# A minibinder against a Gilvimarinus DUF192 protein

The target was a DUF192 domain-containing protein from Gilvimarinus.

Target sequence: MVPRFKVYGECTSLLLGRVYEPRGFFARARGLIARAELDFQEGMLFKRCNSVHMCFMSRSIDIVFVGKDFVITSVVSEALPFRFYRDPDASHTLECRSGASFFHNIKVGHQLTLEEF

Starting binder sequence: MLKKPIDEEDLEIRLELMAKALRTIETSKDPRKRKHGVRVALALTINFLRKYYGIEFSPKVAEFADRFLN

The two are predicted to dock like this:
Amino acid sequence: MVPRFKVYGECTSLLLGRVYEPRGFFARARGLIARAELDFQEGMLFKRCNSVHMCFMSRSIDIVFVGKDFVITSVVSEALPFRFYRDPDASHTLECRSGASFFHNIKVGHQLTLEEF
Amino acid sequence: MLKKPIDEEDLEIRLELMAKALRTIETSKDPRKRKHGVRVALALTINFLRKYYGIEFSPKVAEFADRFLN
């Protein structure tokens, strides 16, 4: 997959330098497999999505739910395999490697900024 | 010996995250933050070697490194 965005947090801090946005059938299928193998610089953005199924995942990930304005609505650190997570207030979902939200101090209410490649 | 030429933009991204990890290891008062900094630094190194040098680490080696840092 080819990265689409860099994601910055508060004070222009780079959080994820290679964020993918799977589109179309094959890219989404690869995205479902790649979720478990994201490195700390990588993320996966699902637009118009406020829920995550962890079915068939081999390991935990971090889930960041955001509103239409990319303000963080909730953070699920170390989301467990075979669980379902949803945020009714979210418009989009950003998935990243387990531990990334803690390492970057990602908090509810913070603004994310996307920079296109 | 490189398997592919290094993409300078990719290198800049990796170096920025590496610098943050190293600063965290050096300066954070929270041992959990320092441990995660070490995890980030190690993971970046492994990924860089795989991408540009074509080095394949066994899943056992990668798993051990991750467990060591937890």

All structures and binding outcomes here were computed, and none was measured in an experiment.

## The binder face against target F40 and F103

The first candidate made two changes, D10→A + L17→V, in helix 1 of the starting binder, which served as the template, the best design so far. Binder D10 had formed a salt bridge with target R18, and L17 had rested against target F40 and Q41. As a result of the pair, predicted affinity fell sharply. The binder could not be placed reliably, so its new contacts were unknown. Losing a charge pair and shortening a hydrophobic side chain could each have contributed.

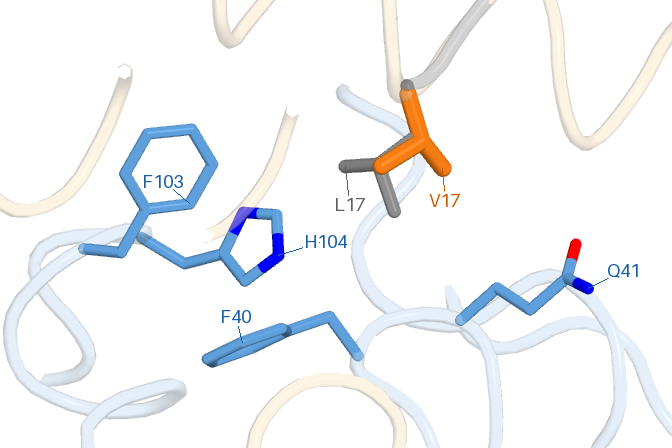
Binder L17→V laid onto the template's pose, with the old side chain in gray, the new one in orange, and target F40, Q41, F103 and H104 in blue. Dashes in these pictures mark polar contacts in a single prediction; a bond that most other predictions lack is treated as absent in the text.

H36→G + R39→V altered binder helix 2, where H36 had leaned on target F102 and F103 and R39 had grazed target F40. Grafting these changes onto the template greatly loosened its predicted grip, and no dependable complex emerged. Glycine offers the aromatic rings no side chain and tends to destabilize helices, although its effect could not be separated from the valine's.

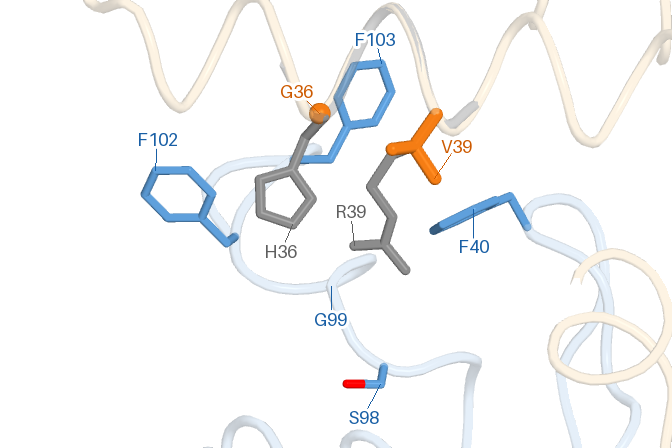
Binder H36→G + R39→V overlaid on the template's pose, near target F40, F102 and F103.

L17→I + L44→E replaced the binder leucine lying against target F40 and Q41, and another in helix 2 that only brushed target D39 and Q41. Modelled with the target, this variant seemed a far weaker binder, and its position was uncertain. Isoleucine is as large as leucine but branches earlier, so shape may have mattered. The glutamate might also have been repelled by target D39.

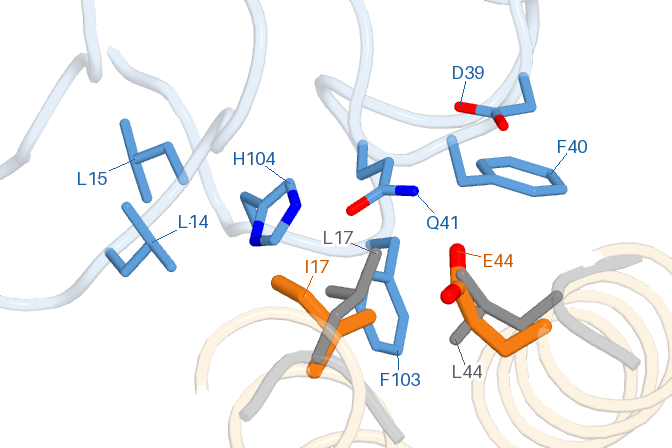
Binder L17→I + L44→E with target D39, F40, Q41 and F103.

## Around target L14, F102 and H104

In the template, binder E16 lay against target L14, and binder R32 against target F102. The next candidate carried E16→V + R32→T. With these changes, computed affinity dropped steeply, leaving no trustworthy contacts to inspect. Long charged side chains also pack through their methylene groups, and the short, branched replacements perhaps lacked that reach.

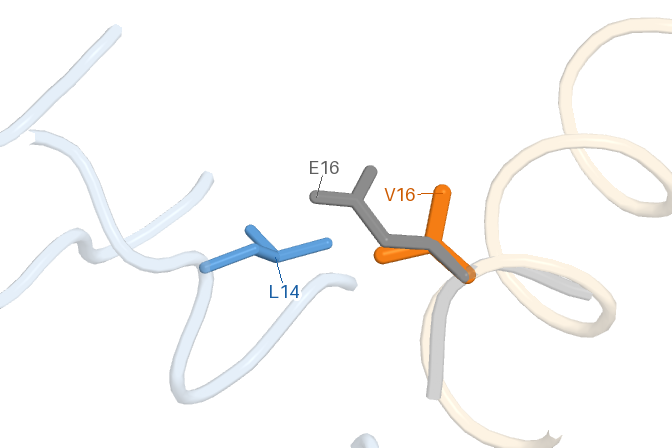
Binder E16→V superposed on the template's pose beside target L14.

L17→T + G37→L put a small polar residue at the binder's contact with target F40 and Q41, and added a side chain where glycine had just reached target F103. Adding both to the template weakened its modelled hold considerably, and the binding geometry was unresolved. Threonine probably could not reproduce leucine's fit, while the new leucine may have crowded its surroundings.

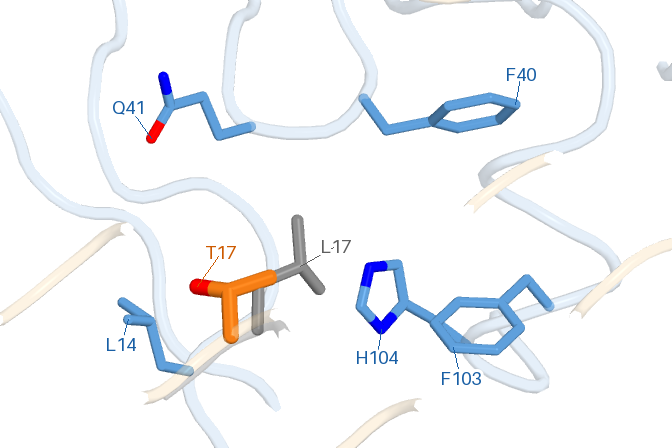
Binder L17→T on the template's pose, among target L14, F40, Q41 and F103.

Next came K20→E + R39→V. Binder K20 had hydrogen-bonded to target S13 and H104 while lying along target F103 and H104, whereas binder R39 had only its glancing contact with target F40. The variant was predicted to bind much more weakly and had no convincing placement. Glutamate is shorter than lysine and cannot donate the same hydrogen bonds, but R39→V, now present in two poor candidates, remained a suspect too.

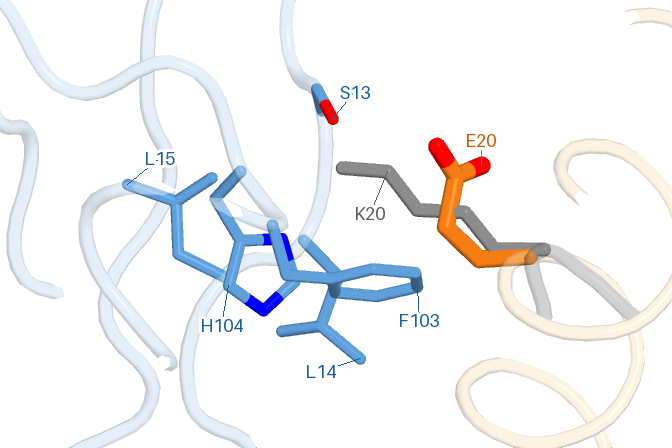
Binder K20→E laid over the template's pose, with target S13, F103 and H104.

R32→E + V40→T changed two binder residues facing aromatic rings: R32 had touched target F102, and V40 had met target F40 and F103. Expected affinity decreased greatly as a result, and the modelled complex was too uncertain to read. Threonine nearly matches valine in shape, so any cost there plausibly came from putting a hydroxyl against nonpolar rings. The charge reversal may have added a penalty of its own.

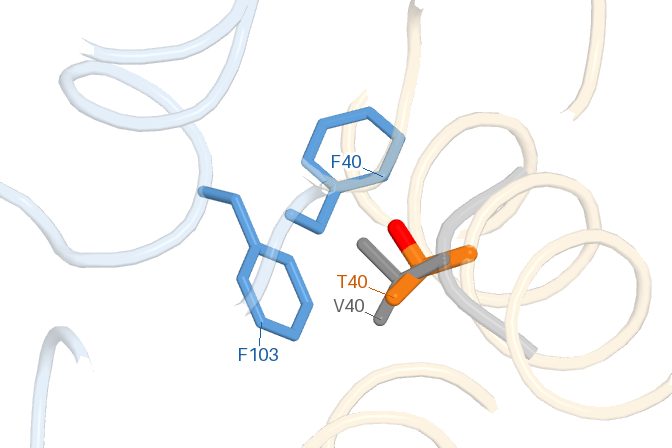
Binder V40→T on the template's pose, next to target F40 and F103.

## Target Q41 and the charged flanks

L17→E + D66→P replaced both the binder leucine against target F40 and Q41 and the helix 3 aspartate paired with target R59. Introducing them into the template substantially loosened its predicted grip, with no reliable pose to show why. A partly buried carboxylate is generally costly, and proline would both forfeit the salt bridge and risk distorting the helix.

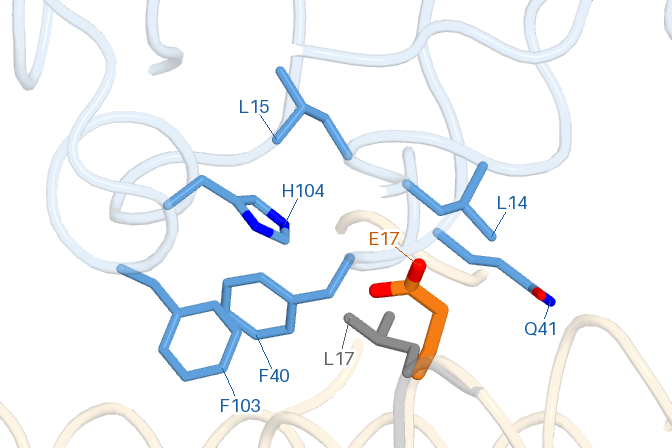
Binder L17→E overlaid on the template's pose, among target L14, F40, Q41 and F103.

L17→Y + K51→R set an aromatic ring at that same leucine site and altered binder K51, which had sat near the like charge of target R18. In the model this variant appeared a far poorer binder, and its orientation could not be established. Tyrosine may have fitted badly in a space suited to leucine, and arginine would have kept any charge repulsion.

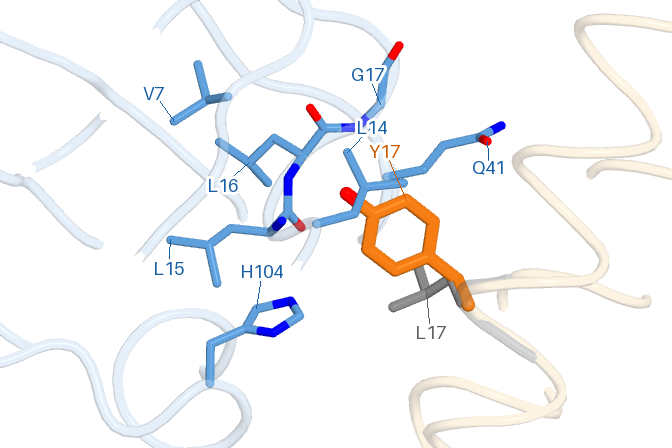
Binder L17→Y superposed on the template's pose, with target L14, L15, G17 and Q41.

Binder K33 had lain against target F102 and hydrogen-bonded to its backbone, while binder D66 had paired with target R59. The next candidate was K33→Q + D66→Y. Predicted affinity fell a long way as a result, and no new contacts could be assigned. Glutamine can donate a hydrogen bond but may have been too short, and tyrosine could not supply the negative charge.

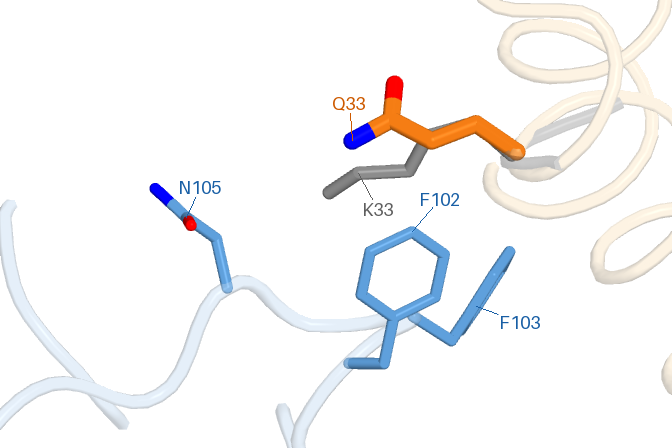
Binder K33→Q on the template's pose, near target F102, F103 and N105.

R14→K + G37→E involved the binder arginine resting on target Q41 and the glycine skimming target F103. Grafted onto the template, the pair markedly weakened its computed hold and left its placement in doubt. Lysine kept the charge but gave up the broad guanidinium group. Glutamate, like leucine earlier, may have needed more room than binder position 37 allowed.

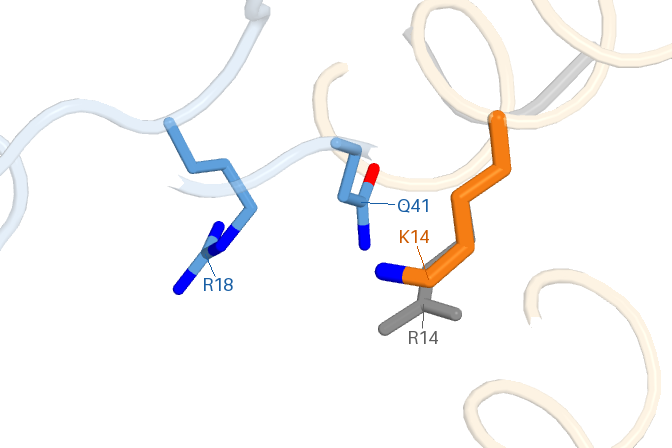
Binder R14→K laid onto the template's pose, with target R18 and Q41.

I13→T + E16→K lay within binder helix 1, where I13 had nestled against target K6, G17 and F117, and E16 against target L14. The modelled variant seemed much weaker as a binder and lacked a well-defined pose. Threonine would have offered less nonpolar surface, and the charge reversal could have upset the local electrostatics.

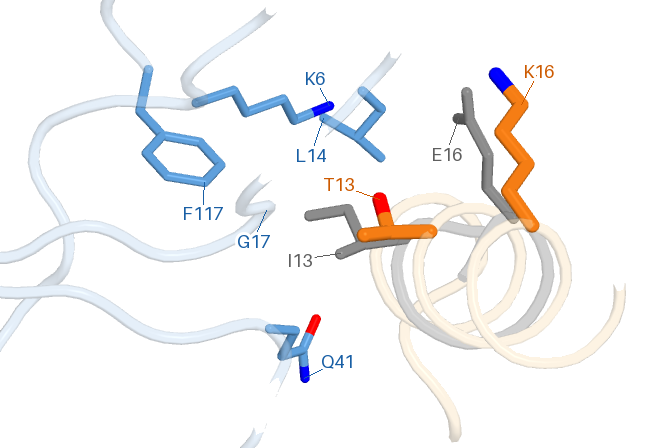
Binder I13→T + E16→K with target K6, L14, G17, Q41 and F117.

## Binder helix 2 and the target's aromatic rings

A43→V + L69→V enlarged a binder alanine in helix 2 that had touched target F40, and trimmed a loop leucine with no consistent target contact. As a result of these changes, predicted affinity increased greatly, and this candidate became the template.

Binder V43 kept the contact with target F40 and also reached target R97, while binder V69 merely brushed target E78. Other contacts shifted as well. Binder R14 gained a salt bridge with target D39, I13 exchanged target K6 for Q41, H36 exchanged target F103 for G99, and K20 lost its hydrogen bond to target S13. Valine plausibly filled spare room beside target F40 and helped reseat the helices, but neither change was tried alone, so the gain belonged to the pair.

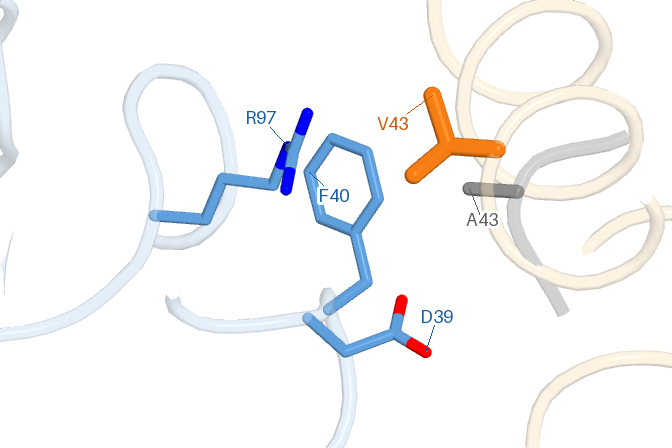
Binder A43→V with target D39, F40 and R97.

On this template, L17→Q + G37→A revisited the binder leucine against target F40 and Q41 and the glycine near target F103. Grafting in the pair severely loosened the predicted grip, and no credible pose remained. Polar glutamine was probably another poor substitute for leucine's shape and hydrophobicity. Even a methyl group may have been unwelcome at binder position 37, though this pairing could not establish that.

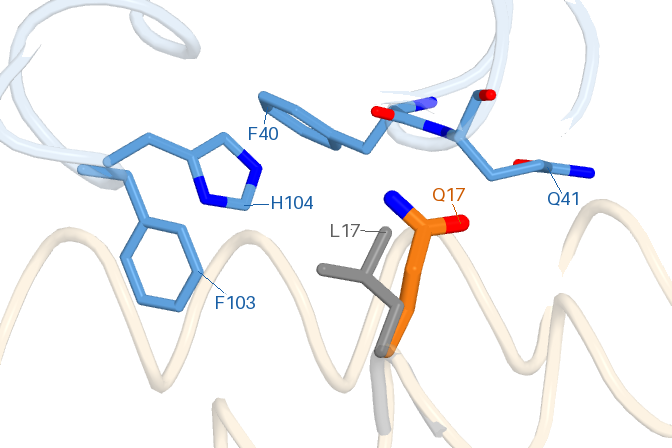
Binder L17→Q overlaid on the template's pose, with target F40, Q41, F103 and H104.

H36→M + L44→V followed. Binder H36 now lay against target G99 and F102, and binder L44 made only light contact with target D39 and Q41. This variant, modelled in complex with the target, was seemingly a stronger binder and was carried forward as the template. Binder M36 retained both of histidine's neighbors and recovered target F103, while V44 stayed peripheral, grazing target D39, F40 and Q41. Flexible, nonpolar methionine may have followed the adjacent rings better than a rigid imidazole, although the valine could have shared in the gain.

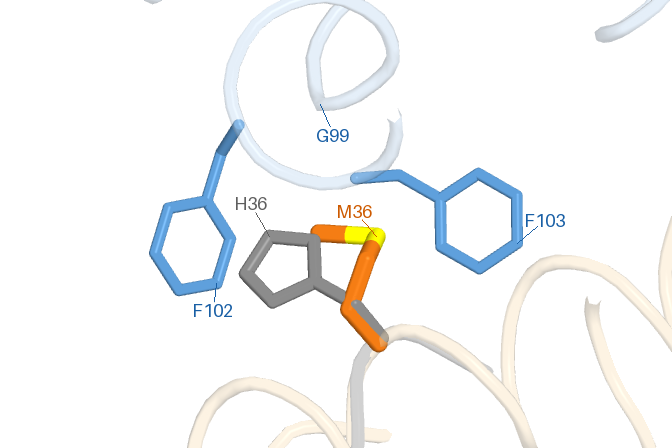
Binder H36→M with target G99, F102 and F103.

K33→R + A62→E changed the binder lysine that engaged target F102 through packing and a backbone hydrogen bond, along with a helix 3 alanine lacking any regular target partner. Predicted affinity held about level, and the template was kept without these changes. Binder R33 preserved lysine's interactions and added packing and a hydrogen bond with target N105. Binder L17 also reached target F103, while E62 found no lasting contact. The contacts did not explain why these additions brought no clear benefit.

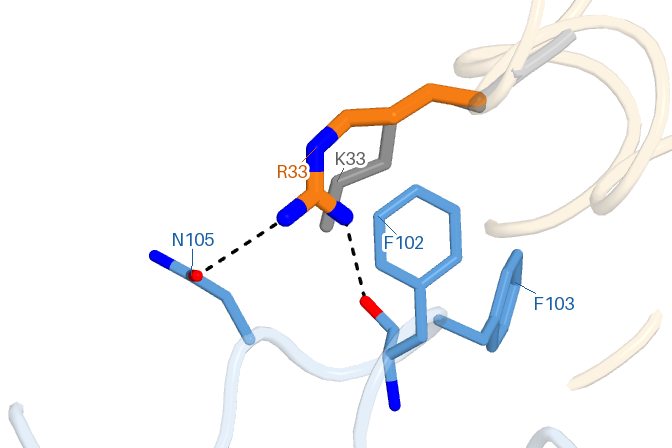
Binder K33→R with target F102, F103 and N105.

## Binder helix 1 at target R18

D10→F + V40→I replaced the binder aspartate that lay against target R18 in a salt bridge, and enlarged the valine touching target F40 and F103. Building both into the template greatly weakened its modelled grip. Binder F10 still rested on target R18 but could not pair with its charge, I40 kept both aromatic partners, and E16 lost touch with target L14. The missing salt bridge was a likely cause, though isoleucine's extra bulk could also have displaced the binder.

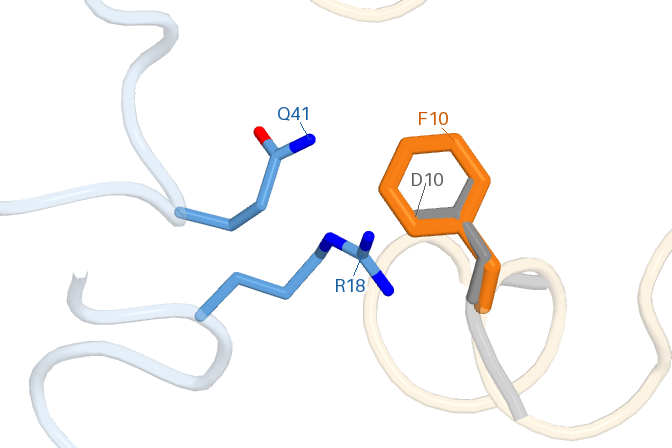
Binder D10→F with target R18 and Q41.

D10→Y + I13→V changed the same binder partner of target R18, together with the isoleucine that now sat against target G17, R18 and Q41. The variant was predicted to be a far weaker binder, with no pose secure enough to interpret. As with alanine and phenylalanine, the absence of a negative charge at binder position 10 may have mattered, and valine may have left a gap nearby.

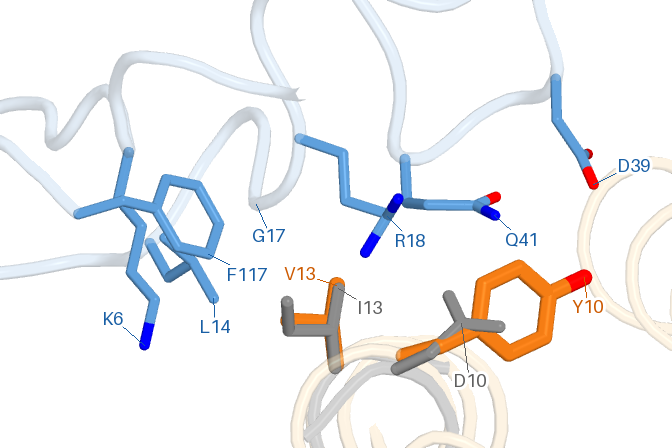
Binder D10→Y + I13→V laid onto the template's pose, near target K6, G17, R18 and Q41.

## The interface as a whole

The best design combined A43→V + L69→V with H36→M + L44→V. It was predicted to bind far better than the starting binder, and its interface was modelled with confidence.

Final binder sequence: MLKKPIDEEDLEIRLELMAKALRTIETSKDPRKRKMGVRVALVVTINFLRKYYGIEFSPKVAEFADRFVN

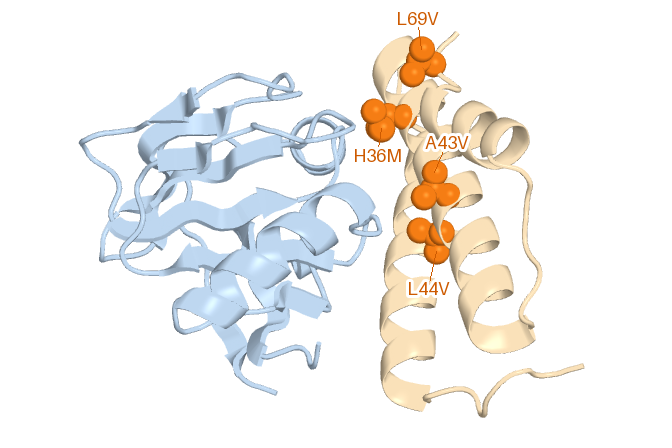
The whole final complex, with the target in pale blue, the binder in pale orange, and the side chains that differ from the start as orange spheres.

The predictions favored a binder that covered target F40, F102 and F103 with closely fitting nonpolar side chains: leucine at binder position 17, methionine at 36, and valine at 40 and 43. Long side chains bordered this patch, with binder K20 hydrogen-bonding to target H104, R32 lying on target F102, and either lysine or arginine at 33 reaching that residue's backbone. Along helix 1, binder I13 fitted against target G17, R18 and Q41, and E16 against target L14. Complementary charges completed the interface, pairing binder E9 with target K6, D10 with target R18, R14 with target D39, and D66 with target R59 and R97.

The predictions disfavored candidates that replaced binder L17, even with isoleucine, removed the acid at 10 or 66, shortened I13, made V40 polar or larger, or added a side chain at G37. Because every change came with a partner, these preferences were inferences, best supported where a position recurred, as binder 10, 17 and 37 did. Overall, the models favored modest additions of nonpolar packing around the target's phenylalanines, with the surrounding salt bridges left intact.